Side-chain changes in an antibody Fv against a Bacillales VOC domain protein

The surface covered by the binder lay mostly on strands of the target, a VOC domain-containing protein from Bacillales, and extended onto nearby loops and a helix. It combined a largely hydrophobic patch with several polar and charged side chains.

Target sequence: MSKVLRFELQVPNPEEAIQFYTNSFGWKFEKMPGPHDYWFIITGESDRPGIDGGLMKSPDGATRTTNSIEVPSVDEYINKVTENGGQVVVPKTAIPNMGYFAYCIDNQGLLFGVCEENIEA

Starting Fv: VH: QVQLQQSGPRLVRPSQTLSLTCAISGDSITNSDYAWSWIRQSPSRGLEWLGRTTVGGSGSNDYAVSVKSRITVNPDTSRNQFTLQLNSVTPEDTALYYCAREELNPRFGIPRYFDYWGQGTLVTVSS VL: QSALTQPASVSGSPGQSITISCTGTSSDKNYVYFANWYQQHPDKAPKVLLYEVNKRPSGVSSRFSGSKSGNTASLTISGLQAEDQADYHCSSLLNMWTTVFGGGTKLTVL

The predicted pose of the binder on its target:
């Protein structure tokens, strides 16, 4: 079995979202290094139950929340997704020294992510 | 009808900067459905994507690893054009250079395919 | 060399079917998730024939079809015609940002 590791927010204006969730819920945002804007969302202390997240700008201006499922192997699990009527929509991509991710749709078109920890990425 | 018109010098000396311009008609460089790319072609390496700019949507640039340290793609929204700047050229940069419009996946803004291409500019890098 | 491998050349006679392959050079770094195919006649810019493995833009003949099995995409041209003589290029995304092309295949119609 594979757990949902994090939620992701896709929004038209990430800076406005940062302000809103910081002021409303006290969330913390850490911008990841790199050429593409992405923030890690810390929703509470690491020793408390709950889910942390991610934030990015929506490419088409629509707002979305997606789930990112942690898997042992992105390659293996995107094959399982495809075999069960889903599709890969964003190819497997390395996050250097952290791991891999991909985005898929299920057999009904619902968007989700898969991710794999791998320090040798 | 979309057209891409290229301009720029055809001879560049080694160690200098290669600079090309692509003028867009029939569409806007700010159209979020598209990115705007440079591609080159040589007998030894075939087609080689160099980089893209996305002015609409995310407003980001992506570059091929092989040229990442030397390349800049600059949009000019006021003139509806974009430029390629490739620094420190060598004879291995001799190629036929194309600009192209690149369709993006509507939901994720990731690249799909190149639907309109410029006419091509043969650039020779030589002493 | 290219992250995508194509045969350097293929040939066929009018009316035959031919297939051009495009294979990623690595199963983890250069894997073909999607494939596009471009036709290029001499002194012309490439023209897209297929995208996302098997989708055909408006105006492209149904004689061009595509498939993918594992790390290999294929372009099939049925009912080969003289005007199909051209260079054929595959392309893919190696990750969400990086577009790559194969080395190209010269098709000769005999």
């Amino acid at each position: 079995m594979s757990k949902v590791l994090r939620f992701e927010l896709q929004v038209p204006n990430p800076e406005e979202a940062i302000q809103f969730y910081t002021n409303s819920f006290g969330w913390k945002f850490e911008k990841m290094p790199g050429p593409h804007d992405y923030w890690f969302i810390i929703t509470g202390e690491s020793d408390r139950p709950g889910i942390d997240g991610g934030l990015m700008k929506s490419p088409d201006g629509a707002t979305r929340t997606t789930n990112s499922i942690e898997v042992p192997s992105v390659d293996e699990y995107i094959n399982k997704v495809t075999e069960n009527g889903g599709q890969v929509v964003v190819p497997k991509t390395a996050i250097p020294n952290m791991g891999y991710f991909a985005y898929c749709i299920d057999n009904q078109g619902l968007l989700f992510g898969v991710c794999e920890e791998n320090i040798e990425a | 009808q979309v057209q891409l018109q290229q301009s720029g010098p055809r001879l560049v000396r080694p160690s200098q900067t290669l600079s090309l311009t692509c003028a867009i008609s029939g569409d806007s460089i700010t159209n979020s459905d598209y990115a705007w790319s440079w591609i080159r072609q040589s007998p030894s390496r075939g087609l080689e994507w160099l980089g893209r700019t996305t002015v609409g949507g995310s407003g980001s640039n992506d570059y091929a690893v092989s040229v990442k340290s030397r390349i800049t793609v600059n949009p000019d929204t006021s003139r509806n054009q974009f430029t390629l700047q490739l620094n420190s050229v060598t004879p291995e940069d001799t190629a036929l250079y194309y600009c192209a419009r690149e369709e993006l996946n509507p939901r994720f803004g990731i690249p799909r395919y190149f639907d309109y291409w410029g006419q091509g500019t043969l650039v020779t890098v030589s002493s | 060399q290219s992250a995508l491998t194509q045969p350097a050349s293929v040939s066929g006679s009018p009316g035959q079917s031919i297939t051009i392959s495009c294979t990623g050079t690595s199963s983890d770094k250069n894997y073909v998730y999607f494939a596009n195919w471009y036709q290029q006649h001499p002194d012309k810019a490439p023209k897209v024939l297929l995208y996302e493995v098997n989708k055909r833009p408006s105006g492209v003949s149904s004689r061009f079809s595509g498939s993918k099995s594992g790390n290999t995409a294929s372009l099939t041209i049925s009912g080969l015609q003289a005007e199909d003589q051209a260079d054929y290029h595959c392309s893919s995304l190696l990750n969400m940002w990086t577009t790559v092309f194969g080395g190209g295949t010269k098709l000769t119609v005999l």

Residues are numbered sequentially along each chain, not by an antibody convention. All structures and outcomes here were computed by prediction, and none was measured. Each step put one mutation into the working design, the best variant up to that point, and was compared with it.

1. Carrying light-chain F34I, the binder was predicted to bind far less readily. F34, in CDR-L1, had rested against target P91, and an aromatic ring generally makes a good partner for proline. Isoleucine may have been a poor substitute for that flat face, though the variant could not be placed reliably on the target. F34 stayed.

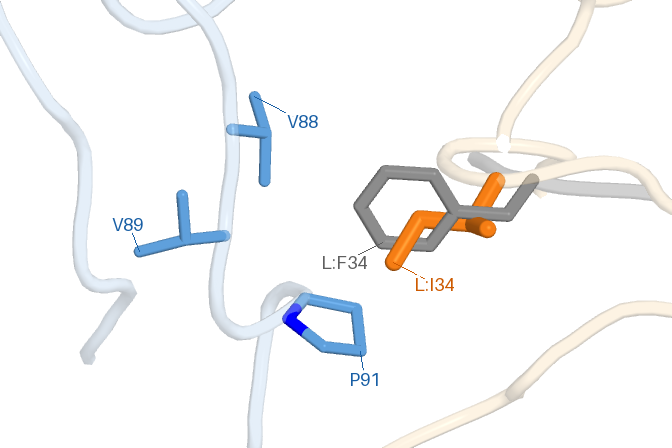
Light-chain F34I beside target V88, V89 and P91, with the old side chain gray, the new one orange and target residues blue. Dashes in these pictures mark polar contacts in a single prediction; only those that persist from model to model count as bonds in the text.

2. Following heavy-chain G57W, the complex was computed to be far less stable. The backbone of G57, in CDR-H2, had hydrogen-bonded to target K57. No trustworthy pose emerged with tryptophan, whose bulk may have crowded the site or disturbed a loop shape open to glycine. The mutation was dropped.

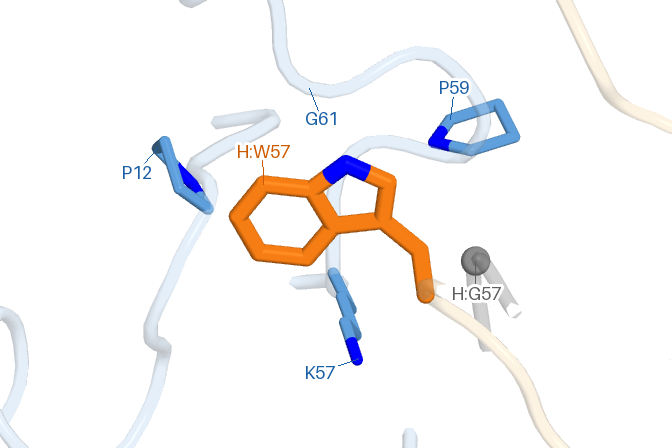
Heavy-chain G57W with target P12, K57, P59 and G61.

3. With light-chain F34Y, the modelled binder appeared to bind much less tightly. Tyrosine kept the ring that had met target P91 and added only a hydroxyl, yet the binding pose became uncertain. The contacts did not explain so large a loss, and F34 was retained.

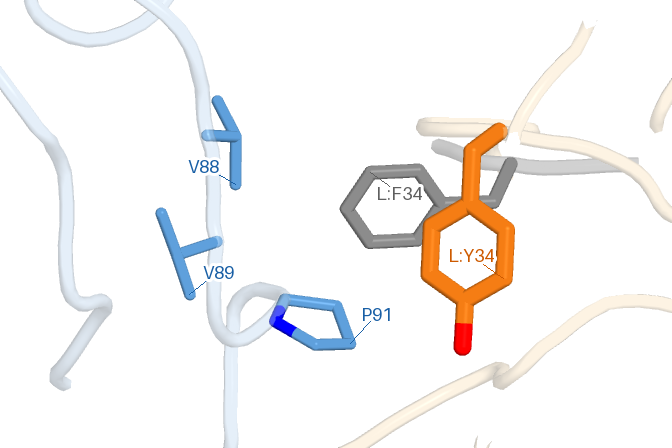
Light-chain F34Y with target V88, V89 and P91.

4. The model suggested that light-chain N95Y greatly loosened binding. N95, in CDR-L3, had lain against target T93. A large ring may not have fitted where the small amide had sat, but there was no dependable structure to confirm this. The working design was unchanged.

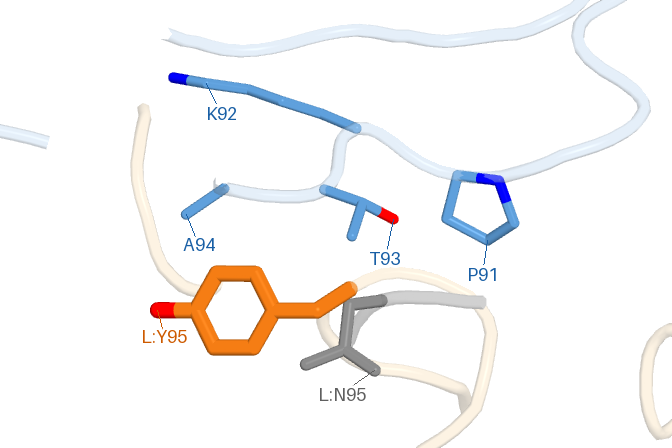
Light-chain N95Y, laid onto the earlier design's pose, with target P91, K92, T93 and A94.

5. In the model, heavy-chain P106L left the binder better at binding. P106, in CDR-H3, had only grazed target D60, and leucine brushed both P59 and D60, while heavy-chain F108 lost its contact with target V90. Such light touches hardly explained the gain; removing proline's backbone constraint may have helped the loop settle. The mutation entered the working design.

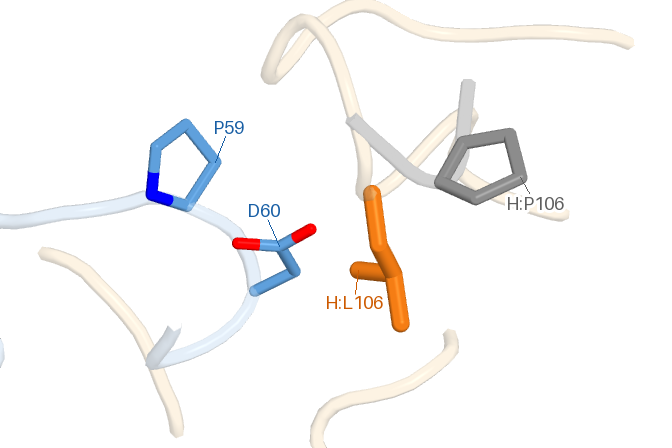
Heavy-chain P106L with target P59 and D60.

6. Given light-chain M96V, the binder was expected to bind far less readily. M96, in CDR-L3, had packed against target V90, T93 and F101, with a backbone hydrogen bond to T93. Valine is shorter and branches at the beta carbon, next to the backbone, a shape that may have fitted poorly here. Its placement was uncertain, and it was set aside.

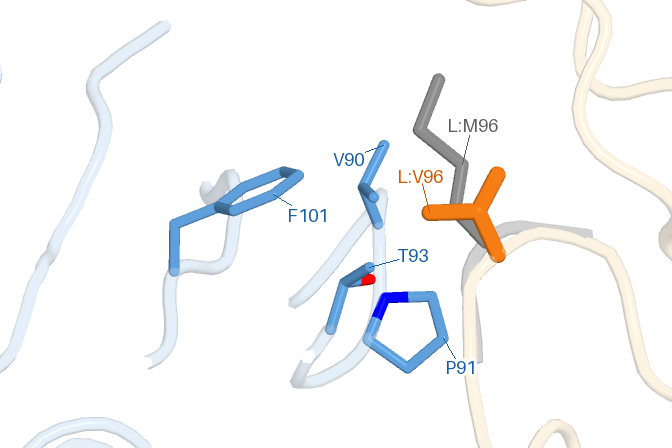
Light-chain M96V with target V90, P91, T93 and F101.

7. After heavy-chain R107I, the predicted complex was much less stable. R107, in CDR-H3, had hydrogen-bonded to the backbone of target G109, something an isoleucine side chain cannot do. Lost reach or polarity was a plausible cause, although the variant had no reliable pose. R107 stayed.

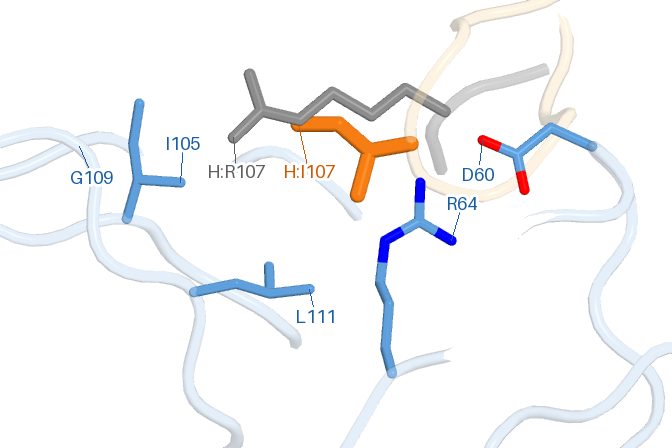
Heavy-chain R107I with target D60, R64, I105, G109 and L111.

8. With light-chain N95D, the binder was predicted to hold the target more tightly. Aspartate lay against target T93 just as asparagine had, so the contacts gave no direct reason. It preserved the size and added a negative charge, which may have suited nearby target K92, though no salt bridge was seen. D95 was carried forward alongside heavy-chain L106.

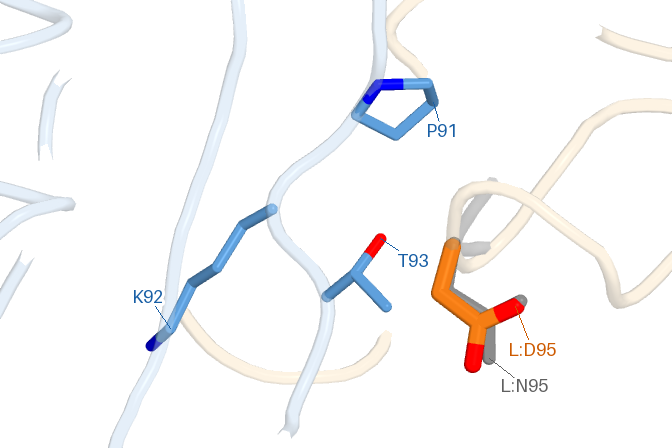
Light-chain N95D with target P91, K92 and T93.

9. Modelling suggested that light-chain D95T sharply loosened binding. Aspartate had contacted target T93, whereas the threonine variant could not be positioned with confidence. Since neutral asparagine had also made that contact, threonine's different shape may have mattered as well as the lost charge. D95 was kept.

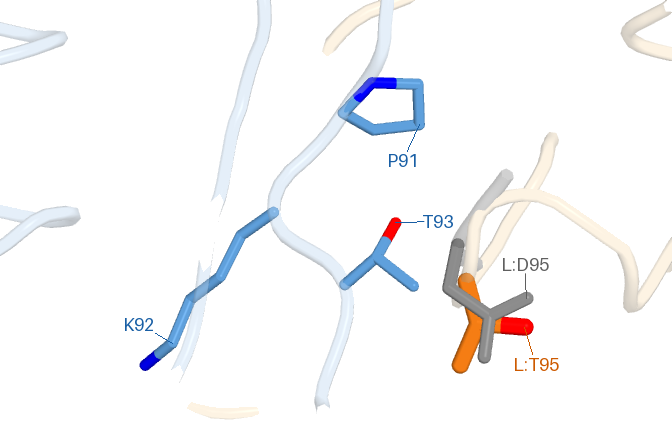
Light-chain D95T with target P91, K92 and T93.

10. Heavy-chain R107I, now made alongside light-chain D95, left the modelled binder far worse at binding. In this working design R107 sat near target R64, a like charge, and isoleucine replaced that pairing with a packing contact. However, heavy-chain F108 traded target V89 for Y103, and light-chain F34 also lost V89. Any relief of repulsion seemed outweighed by disturbed packing elsewhere, and arginine was retained.

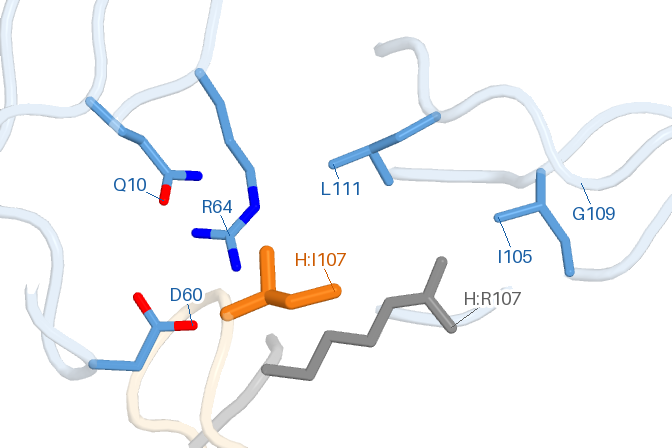
Heavy-chain R107I with target Q10, D60, R64, I105, G109 and L111.

11. Bearing light-chain M96T, the binder was predicted to bind much less readily. Threonine kept the contact with target V90 and the backbone hydrogen bond to T93, and added another hydrogen bond to T93. It lost methionine's packing against target T93 and F101. The extra bond apparently could not compensate for a short, branched side chain, and the mutation was discarded.

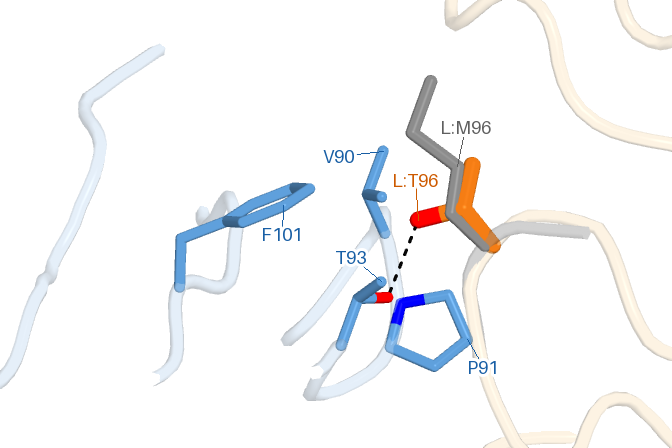
Light-chain M96T with target V90, P91, T93 and F101.

12. Following heavy-chain G109N, the computed complex was about equally stable. This CDR-H3 glycine had scarcely reached target P59, whereas asparagine packed against it. The position seemed to have room for a side chain, but the added contact brought no clear benefit. The working design kept glycine.

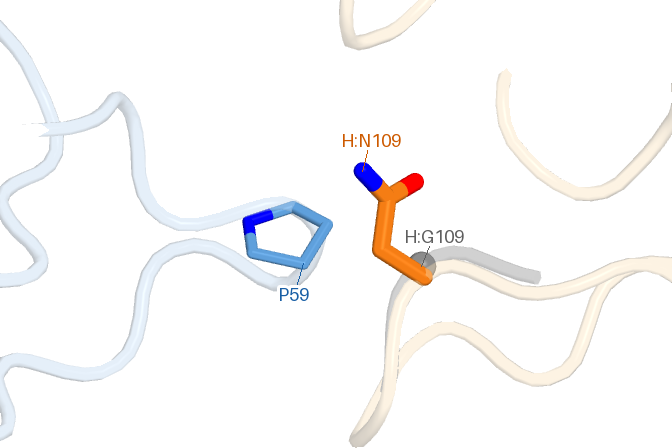
Heavy-chain G109N with target P59.

13. With light-chain F34Y, this time in the presence of heavy-chain L106 and light-chain D95, the modelled binder bound about as tightly as before. Phenylalanine had contacted target V89 and P91. Tyrosine kept V89 and hydrogen-bonded to its backbone but gave up P91, perhaps an even trade. Heavy-chain R107 also no longer lay close to target R64. The contrast with step 3 showed that a mutation's predicted effect could depend on the surrounding sequence. F34 stayed.

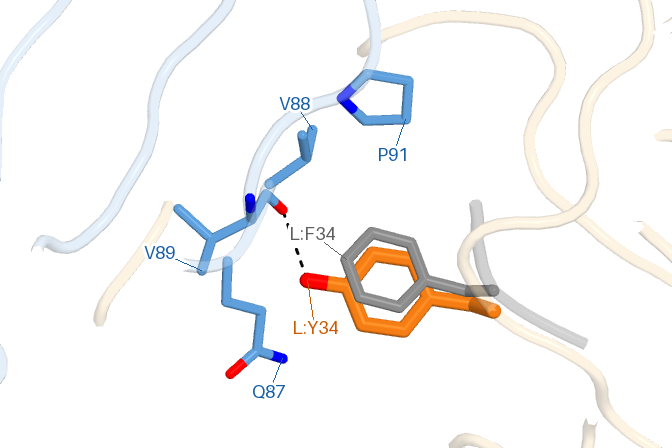
Light-chain F34Y with target Q87, V88, V89 and P91.

14. The model suggested that light-chain M96I greatly loosened binding. Methionine had reached target V90, T93 and F101, while isoleucine yielded no credible pose. Because the two are similar in size and both hydrophobic, the result pointed to branching near the backbone as the likely difficulty. Isoleucine was not adopted.

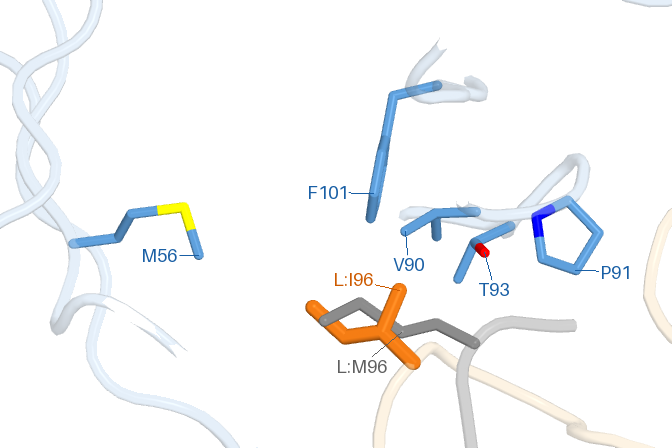
Light-chain M96I with target M56, V90, P91, T93 and F101.

15. In the model, light-chain M96Q left the binder better at binding. Glutamine preserved the packing against target V90 and T93 and the backbone hydrogen bond to T93. Contact with target F101 disappeared, as did the hydrogen bond from light-chain W97 to target H36, so neither seemed essential. Like methionine, glutamine is long and unbranched at the beta carbon, which could explain its fit, though the contacts did not explain its advantage. Q96 joined the working design.

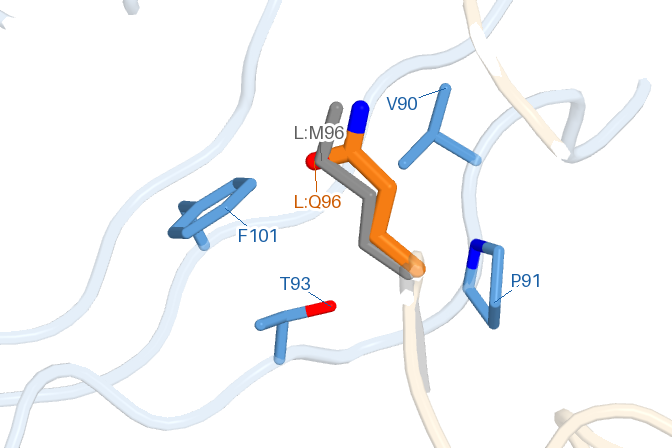
Light-chain M96Q with target V90, P91, T93 and F101.

The best design overall combined heavy-chain P106L with light-chain N95D and M96Q. It was predicted to bind far better than the starting Fv, and its interface was modelled with confidence.

Final Fv: VH: QVQLQQSGPRLVRPSQTLSLTCAISGDSITNSDYAWSWIRQSPSRGLEWLGRTTVGGSGSNDYAVSVKSRITVNPDTSRNQFTLQLNSVTPEDTALYYCAREELNLRFGIPRYFDYWGQGTLVTVSS VL: QSALTQPASVSGSPGQSITISCTGTSSDKNYVYFANWYQQHPDKAPKVLLYEVNKRPSGVSSRFSGSKSGNTASLTISGLQAEDQADYHCSSLLDQWTTVFGGGTKLTVL

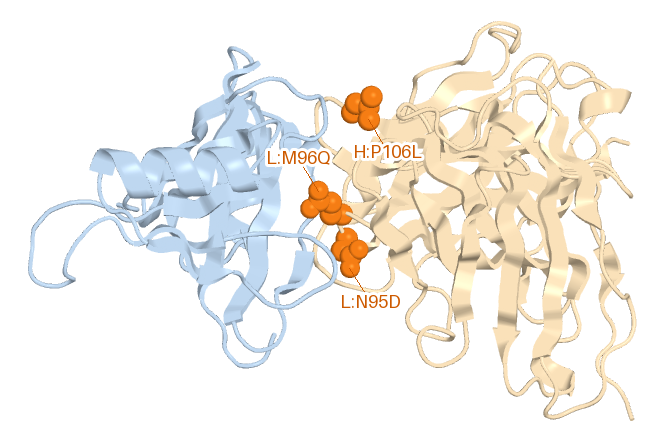
The whole final complex, with the target pale blue, the binder pale orange and the side chains that differ from the start as orange spheres.

The predictions favored a binder that covered the target's V88 to P91 stretch with aromatic and aliphatic side chains: heavy-chain F108 and I110, and light-chain Y33, F34 and L93. Heavy-chain F108 also reached target I105 and L111, and light-chain Y33 met the helix at I78 and T82. Target H36 was held by heavy-chain D62 and light-chain W97. Of these binder positions, only light-chain 34 was varied, and phenylalanine was the most dependable choice there.

Around target T93, the predictions favored a small acidic residue at light-chain 95 and a long, flexible one at 96, with glutamine ahead of methionine. In the heavy chain they favored leucine at 106, which in the final model packed against target D60 and shared a backbone hydrogen bond with it. They also preferred heavy-chain R107 to isoleucine and G57 to tryptophan, although neither was among the final design's main contacts. The light-chain choices to avoid, by these predictions, were isoleucine at 34, tyrosine or threonine at 95, and any beta-branched side chain at 96.